# Fitting a nanobody to an N-acetyltransferase

An isoleucine juts from a strand of our target, an N-acetyltransferase from Actinomycetes, and hydrophobic side chains of the starting nanobody gather around it. Nothing here has been made or tested: structures and outcomes alike are computed.

Target sequence: MNVQKNDDRGSYDAVVDGQVVGMIVYHRPRGDHRITLTHTIVDPAYRGRGIAARLVRHALDDIREQHLTVTNYCTFVADYIADHPEYRQLIDHRFPGHATVPDRPPREHPDDDARAVPDRG

Starting nanobody: QLQLVESGGGLVQAGGSMRLSCAASGTETYIGEGWHRQAPGKQRELVAKINFDGIYYDDSVKGRFTISRDNTKNTVYLQMNSLKVEDTAVYYCAAIVRNNGIEIYWGQGTQVTVSS

This is the structural model for those sequences.
Amino acid sequence: MNVQKNDDRGSYDAVVDGQVVGMIVYHRPRGDHRITLTHTIVDPAYRGRGIAARLVRHALDDIREQHLTVTNYCTFVADYIADHPEYRQLIDHRFPGHATVPDRPPREHPDDDARAVPDRG
Amino acid sequence: QLQLVESGGGLVQAGGSMRLSCAASGTETYIGEGWHRQAPGKQRELVAKINFDGIYYDDSVKGRFTISRDNTKNTVYLQMNSLKVEDTAVYYCAAIVRNNGIEIYWGQGTQVTVSS
């Protein structure tokens, strides 16, 4: 598994056999020192391989090396930081998002149907 | 290939309401959707998202905006109430799907203008 950053799309991609099997979607305007993580997803067929954890670790290490702060909306990233407090200092003081604790349990949509099976790494 | 078409934007007075729709033309397996916006001269920001983890709102819209999904129509909605001038932006929907790997698609954007 290789993790690649795609600046044109705004994502960190986990690639296996030429296919993107996991992704962290982000927004970061050119010249901004704050990066916003909006979505973290792993293909359910690739669960149980630690892909989400490796993807988040790679992204957080790259963010730290670039001297950026993070606004986080991803529950998996928040859980990862809770277990790895060395990354807590990356969370933007003014705009943390839901950075270190999941804000709420999954909300049931009107027909109580889940869109996809969660992958928590 | 999935195509996303936003609709429902336009001009509205402050305090008003508006509903945005994002219709998908494919039969992909959806694993996440969201609404983002970009105001003139500002960076694109997340407004709301819905996925397996639940529903999230930016603090600036919490209590005023509601994201929802109709699986039978492959459509995601953003109900916007108590609109403010600072909500003026181009609104974009995004869908994350499984299709030979994980892919993200963006709609073309729909303009929302809130006048005082």
């Amino acid at each position: 598994m290789n993790v690649q950053k795609n600046d044109d799309r705004g994502s960190y991609d986990a690639v296996v056999d030429g296919q993107v099997v996991g992704m962290i979607v982000y927004h970061r305007p050119r010249g901004d020192h704050r990066i916003t993580l909006t979505h973290t997803i792993v293909d359910p067929a690739y669960r149980g391989r630690g892909i989400a954890a490796r993807l988040v670790r790679h992204a957080l290490d790259d963010i730290r090396e670039q001297h950026l702060t993070v606004t986080n909306y991803c529950t998996f990233v928040a859980d990862y930081i809770a277990d790895h407090p060395e990354y807590r200092q990356l969370i933007d003081h003014r705009f943390p998002g839901h950075a270190t604790v999941p804000d709420r349990p999954p909300r049931e949509h009107p027909d109580d149907d889940a869109r996809a099976v969660p992958d928590r790494g | 290939q999935l195509q996303l078409v936003e609709s429902g934007g336009g001009l509205v007075q402050a305090g008003g309401s508006m509903r945005l729709s994002c219709a998908a033309s494919g039969t992909e397996t959806y694993i996440g959707e969201g609404w983002h916006r970009q105001a003139p001269g500002k960076q694109r920001e997340l407004v709301a998202k819905i996925n397996f983890d639940g529903i999230y709102y930016d603090d600036s819209v919490k209590g005023r905006f509601t994201i929802s999904r109709d699986n039978t129509k492959n459509t995601v909605y953003l109900q916007m109430n108590s609109l403010k001038v600072e909500d003026t932006a181009v609104y974009y929907c995004a869908a994350i799907v499984r299709n030979n790997g994980i892919e993200i698609y963006w709609g073309q954007g729909t303009q929302v203008t809130v006048s005082s």

Each variant changes the reference, meaning the best binder so far, and is compared with it. Numbering runs sequentially along each chain, without an antibody scheme.

## 1. Glu33, Asp58 and Ile104

The binder's Glu33 grazes target His39, its Asp58 hydrogen-bonds to Tyr73, and its Ile104 rests on Arg9, Met23 and Val25. Introduced together, Glu33 to Asp, Asp58 to Leu and Ile104 to Leu roughly conserve predicted affinity, and the reference stays. Leu58 loses the hydrogen bond, while binder Asn100 gains one to target Gln19, possibly compensating.

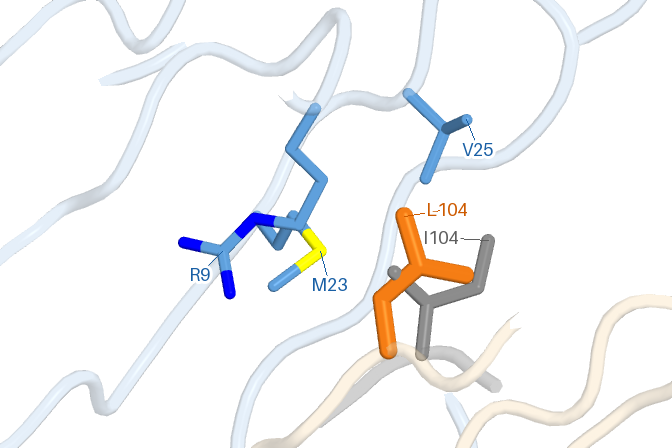
Ile104 to Leu, with the old side chain gray, the new one orange, and target Arg9, Met23 and Val25 blue. Only one of the repeated predictions is pictured each time, with dashes for its possible hydrogen bonds; some don't hold up in repeat predictions, and the text doesn't count them.

## 2. Arg98

In CDR3, Arg98 forms a salt bridge with target Asp43 and touches Pro44. Arg98 to Asp: a far worse predicted binder. No reliable pose emerges, probably because like charges now face each other.

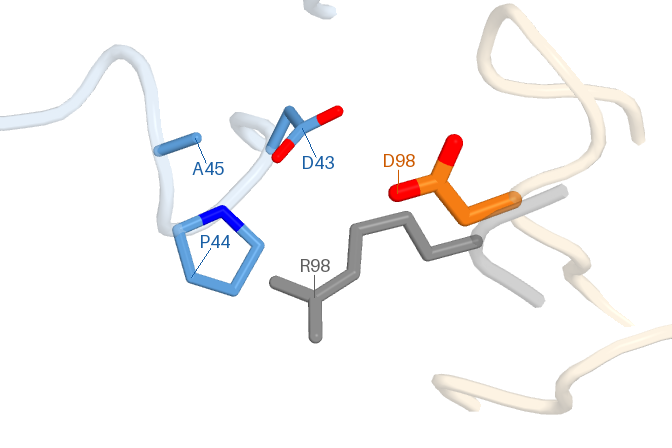
Arg98 to Asp, with target Asp43, Pro44 and Ala45.

## 3. Ile31

Ile31, in CDR1, leans on the target's jutting isoleucine, Ile41. The Ile31 to Val change hardly alters predicted affinity and is not kept. The pose moves and valine only brushes Ile41, suggesting that the original contact contributes little.

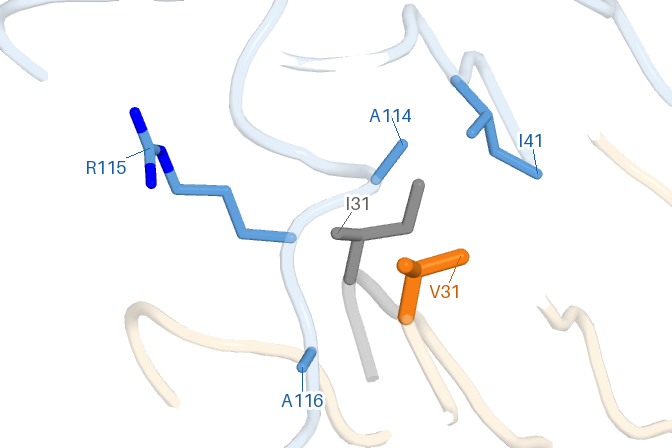
Ile31 to Val, with target Ile41 and Ala114 through Ala116.

## 4. Phe52, Asp53 and Gly101

In CDR2, Phe52 touches target Pro118 and Asp53 hydrogen-bonds to Thr75, while CDR3's Gly101 skims target Gln19 and Val20. Together, Phe52 to Leu, Asp53 to Ser and Gly101 to Ala give about the same modelled affinity, so the reference stands. The binder shifts, both CDR2 residues lose their contacts, and Ala101 meets Val20. Those losses may be minor, or offset.

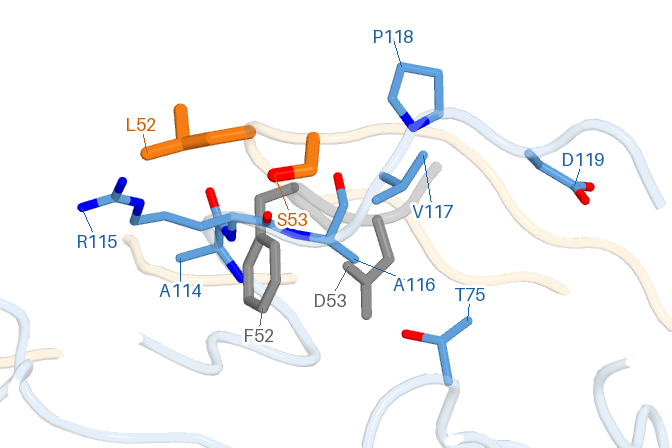
Asp53 to Ser and Phe52 to Leu, with target Thr75 and Ala114 through Asp119.

## 5. Ile31

The reference still has Ile31 against target Ile41. Ile31 to Phe: a better predicted binder, and the new reference. In an adjusted pose, the ring reaches both Ile41 and Pro44, and binder Ile102 picks up target Gly22. The broader side chain probably buries more nonpolar surface.

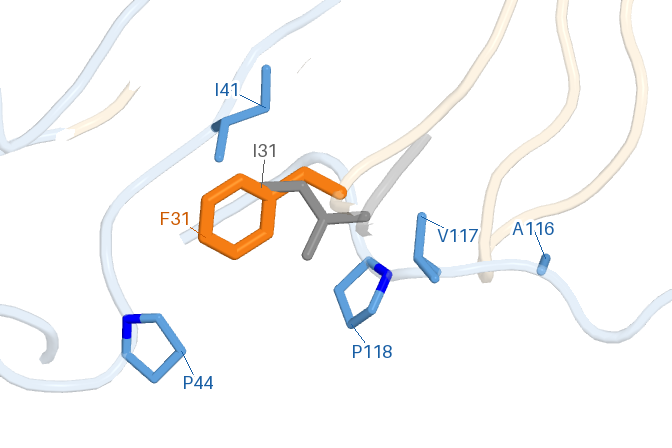
Ile31 to Phe, with target Ile41, Pro44 and Ala116 through Pro118.

## 6. Phe52, Asp53 and Ile102

Binder Phe52 lies along target Ala116 through Pro118, and Asp53 grazes Thr75. CDR3's Ile102 shares a backbone hydrogen bond with target Val20 and nestles among Val21, Gly22, Met23, Ile41 and Val42. Changing Phe52 to Leu, Asp53 to Ala and Ile102 to Asp sharply decreases predicted affinity, leaving no dependable pose. Burying a charge at 102 is the likeliest cause, though it is not isolated.

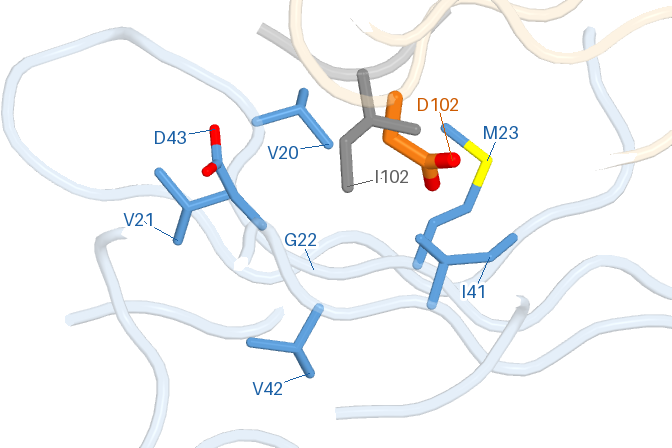
Ile102 to Asp, laid onto the earlier design's pose, with target Val20 through Met23 and Ile41 through Asp43.

## 7. Gly32

CDR1's Gly32 makes glancing contact with target Val117. Introduced into the binder, Gly32 to Phe leaves predicted affinity severely compromised and the pose uncertain. The ring may not fit, or the loop may need glycine's flexibility.

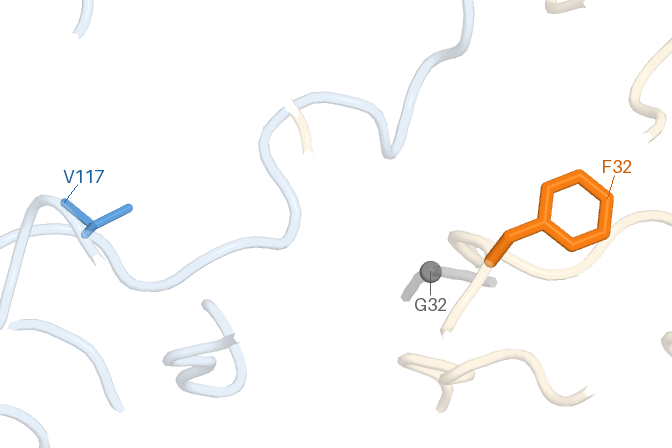
Gly32 to Phe, with target Val117.

## 8. Ile102

Binder Ile102 occupies the hydrophobic patch around target Val21, Met23 and Ile41. Ile102 to Phe: a worse binder, by prediction. The ring keeps the backbone bond and reaches target Asp43, but the pose moves. Although binder Asp53 gains a hydrogen bond to Thr75, Phe31 loses target Pro44, so bulk here may disturb packing nearby.

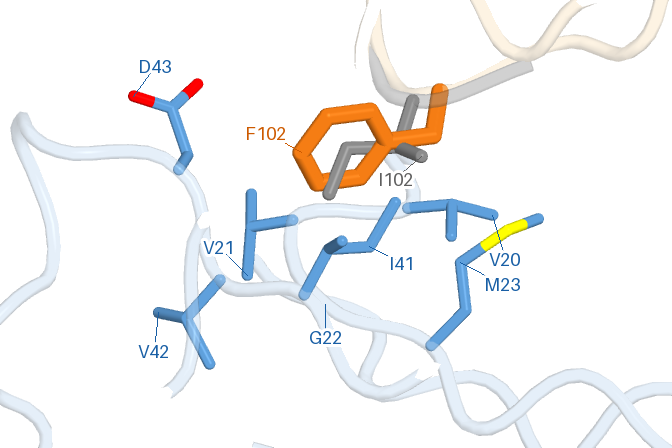
Ile102 to Phe, with target Val20 through Met23 and Ile41 through Asp43.

## 9. Phe31

Phe31 spans target Ile41 and Pro44. Within the binder, the Phe31 to Thr change decreases expected affinity. In the altered pose, threonine touches target Val117 instead, and binder Ile102 loses Gly22. A small polar side chain seems a poor cover for the patch under the ring.

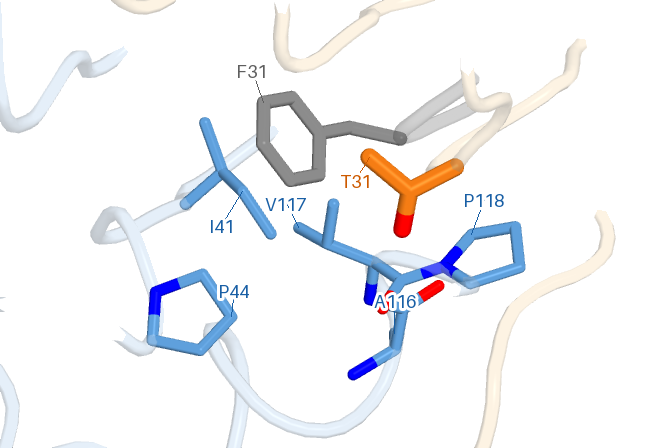
Phe31 to Thr, with target Ile41, Pro44 and Ala116 through Pro118.

## 10. Asn51

CDR2's Asn51 just reaches target Val117. Introducing Asn51 to Lys leaves computed affinity essentially conserved, and the reference stays. The binder resettles, with lysine skimming target Thr40, Ile41 and Pro118, and binder Arg98 losing its packing against Asp43. Position 51 appears peripheral.

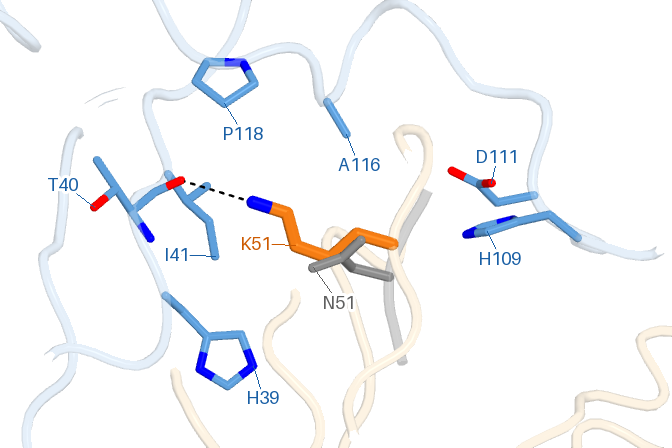
Asn51 to Lys, with target residues including Thr40, Ile41 and Pro118.

## 11. Phe31

The binder's Phe31 ring covers target Ile41 and Pro44. Phe31 to Lys: a much worse predicted binder. No convincing pose is found, plausibly because this nonpolar patch cannot repay the cost of stripping water from a charge.

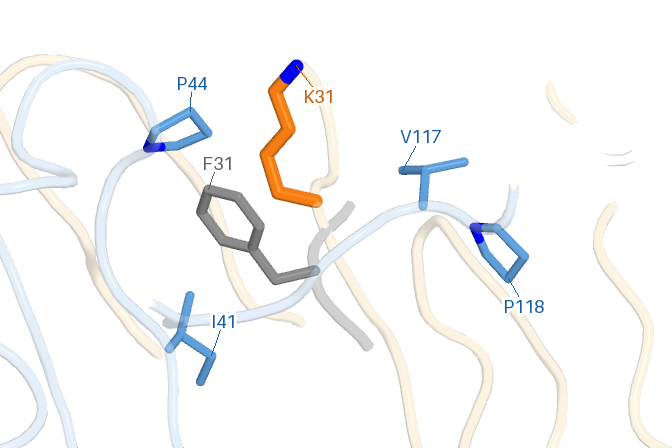
Phe31 to Lys, with target Ile41, Pro44, Val117 and Pro118.

## 12. Tyr56

CDR2's Tyr56 sits against the target's loop residues Tyr73 and His98. The Tyr56 to Met change greatly increases predicted affinity, and this variant becomes the reference. Methionine keeps both partners as the pose shifts. Binder Asp59 gains a hydrogen bond to target His98, while binder Arg98 loses packing against Asp43. A slimmer, flexible side chain may let these surfaces settle together.

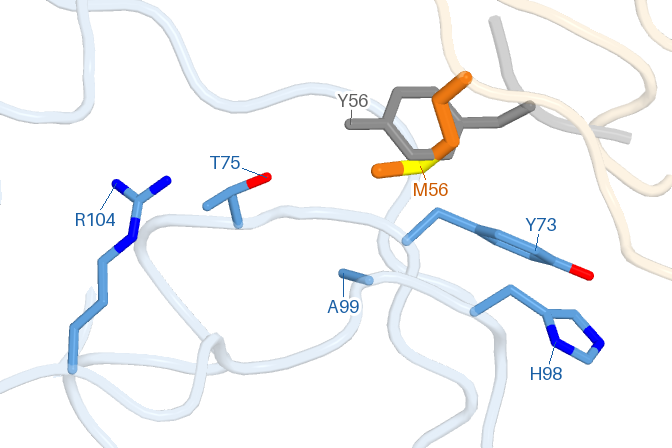
Tyr56 to Met, with target Tyr73, Thr75, His98, Ala99 and Arg104.

## 13. Asp53

Binder Asp53 now has no lasting partner on the target. Introducing Asp53 to Gly gives a similar predicted affinity and is not carried forward. In a shifted pose, glycine only grazes target Pro102 and Pro106, so the side chain looks dispensable.

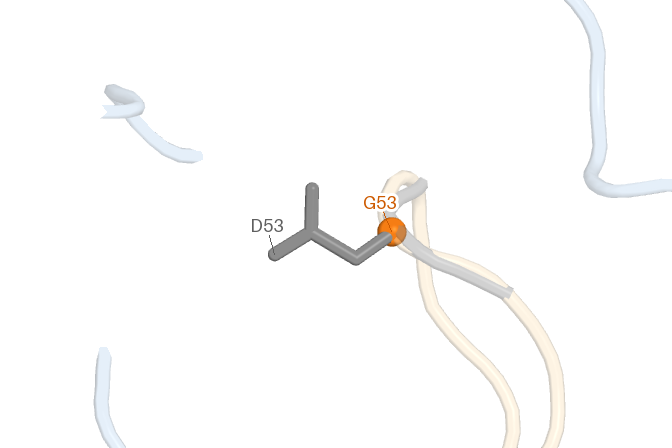
Asp53 to Gly, with the old binder laid onto the new pose and no target residue close enough to draw.

## 14. Phe31, Phe52 and Ile104

Binder Phe31 contacts target Ile41, Pro44 and Ala116; Phe52 contacts Val117 and Pro118; and Ile104 contacts Arg9 and Val25. Changing Phe31 to Val, Phe52 to Leu and Ile104 to Glu steeply decreases modelled affinity, with no trustworthy pose. Losing the ring at 31 and placing a charge beside Val25 could both contribute, but their effects cannot be separated.

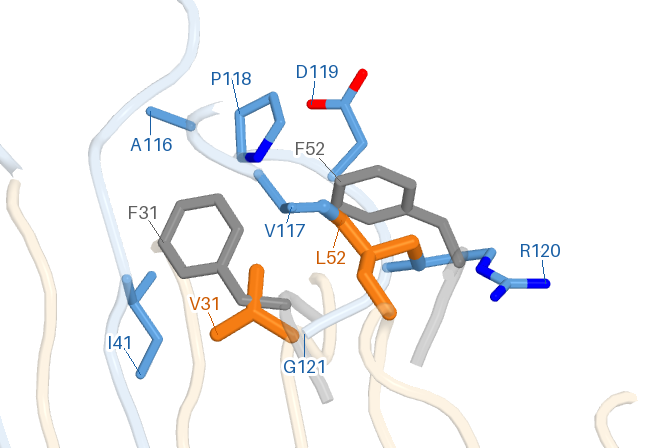
Phe31 to Val and Phe52 to Leu, with target Ile41 and Ala116 through Gly121.

## 15. Ile104

CDR3's Ile104 rests against target Arg9 and Val25. Ile104 to Leu: no appreciable change in predicted binding, so isoleucine stays. Leucine keeps the same partners, suggesting that either branching pattern fits.

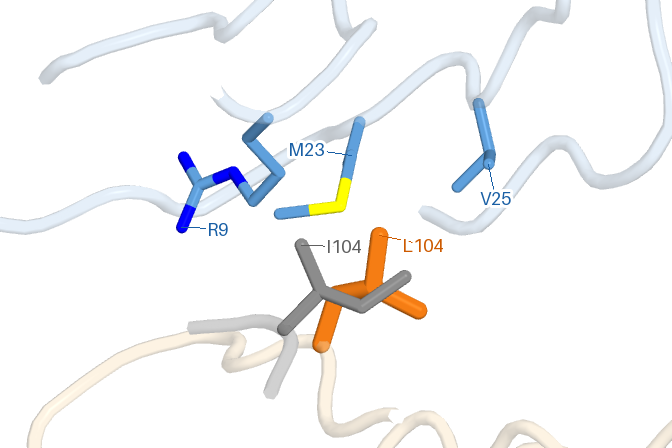
Ile104 to Leu, with target Arg9, Met23 and Val25.

## 16. Tyr30, Asp58 and Ile102

CDR1's Tyr30 has no persistent target contact, binder Asp58 hydrogen-bonds to Tyr73, and Ile102 fills the patch around target Val21 and Ile41. Changing Tyr30 to Phe, Asp58 to Leu and Ile102 to Val increases predicted affinity, and all are kept. Phe30 still lacks a partner, Leu58 only brushes Tyr73, and Val102 retains the backbone bond while touching less of the patch. These contacts do not explain the gain, and no single change can claim it.

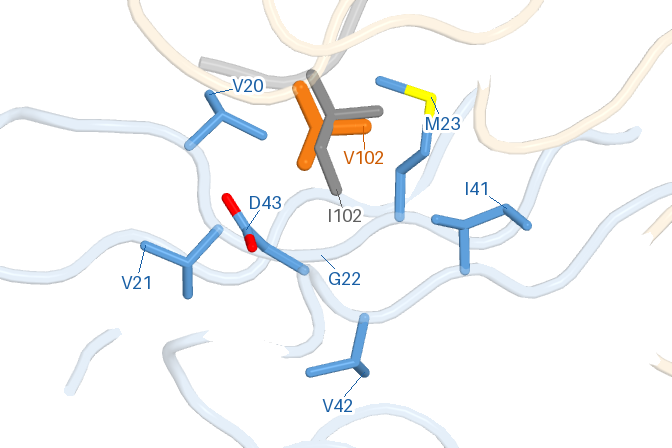
Ile102 to Val, with target Val20 through Met23 and Ile41 through Asp43.

## What this target wants

Variant 16 is the best overall, predicted to bind far better than the start. It carries Tyr30 to Phe, Ile31 to Phe, Tyr56 to Met, Asp58 to Leu and Ile102 to Val.

Final sequence: QLQLVESGGGLVQAGGSMRLSCAASGTETFFGEGWHRQAPGKQRELVAKINFDGIMYLDSVKGRFTISRDNTKNTVYLQMNSLKVEDTAVYYCAAIVRNNGVEIYWGQGTQVTVSS

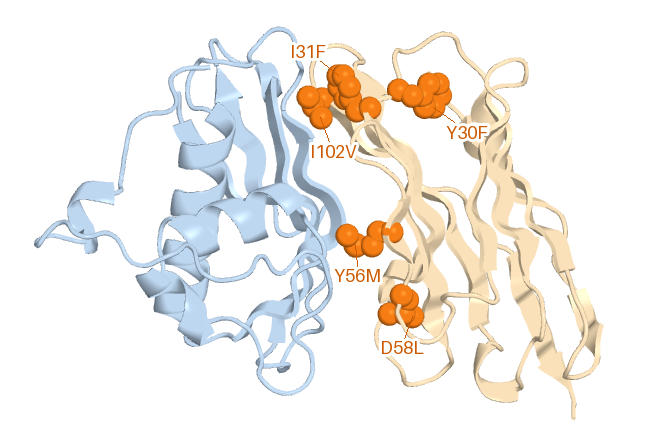
The final complex, with the target pale blue, the binder pale orange, and side chains that differ from the start as orange spheres.

The predictions favor an aromatic ring at binder position 31, across target Ile41 and Pro44, and methionine at 56, against target Tyr73 and His98. In CDR3, they favor arginine at 98 opposite target Asp43, a compact aliphatic residue at 102 whose backbone pairs with Val20, and isoleucine or leucine at 104 over Arg9 and Val25.

Other binder residues support the modelled interface but are never varied. His36, Arg44 and Trp106 surround target His27, Leu46 and Lys49 engage target Thr38 and Tyr73, Ile96 covers target His39 and Ile41, and Glu103 forms a salt bridge with target Arg9.

Binder positions 51 to 53 look comparatively forgiving. Elsewhere, the predictions argue against reversing the charge at 98, putting a bulky ring at 32 or 102, or placing a polar or charged residue at 31. Acidic residues at 102 and 104 also look unfavorable, though they appear only alongside other changes.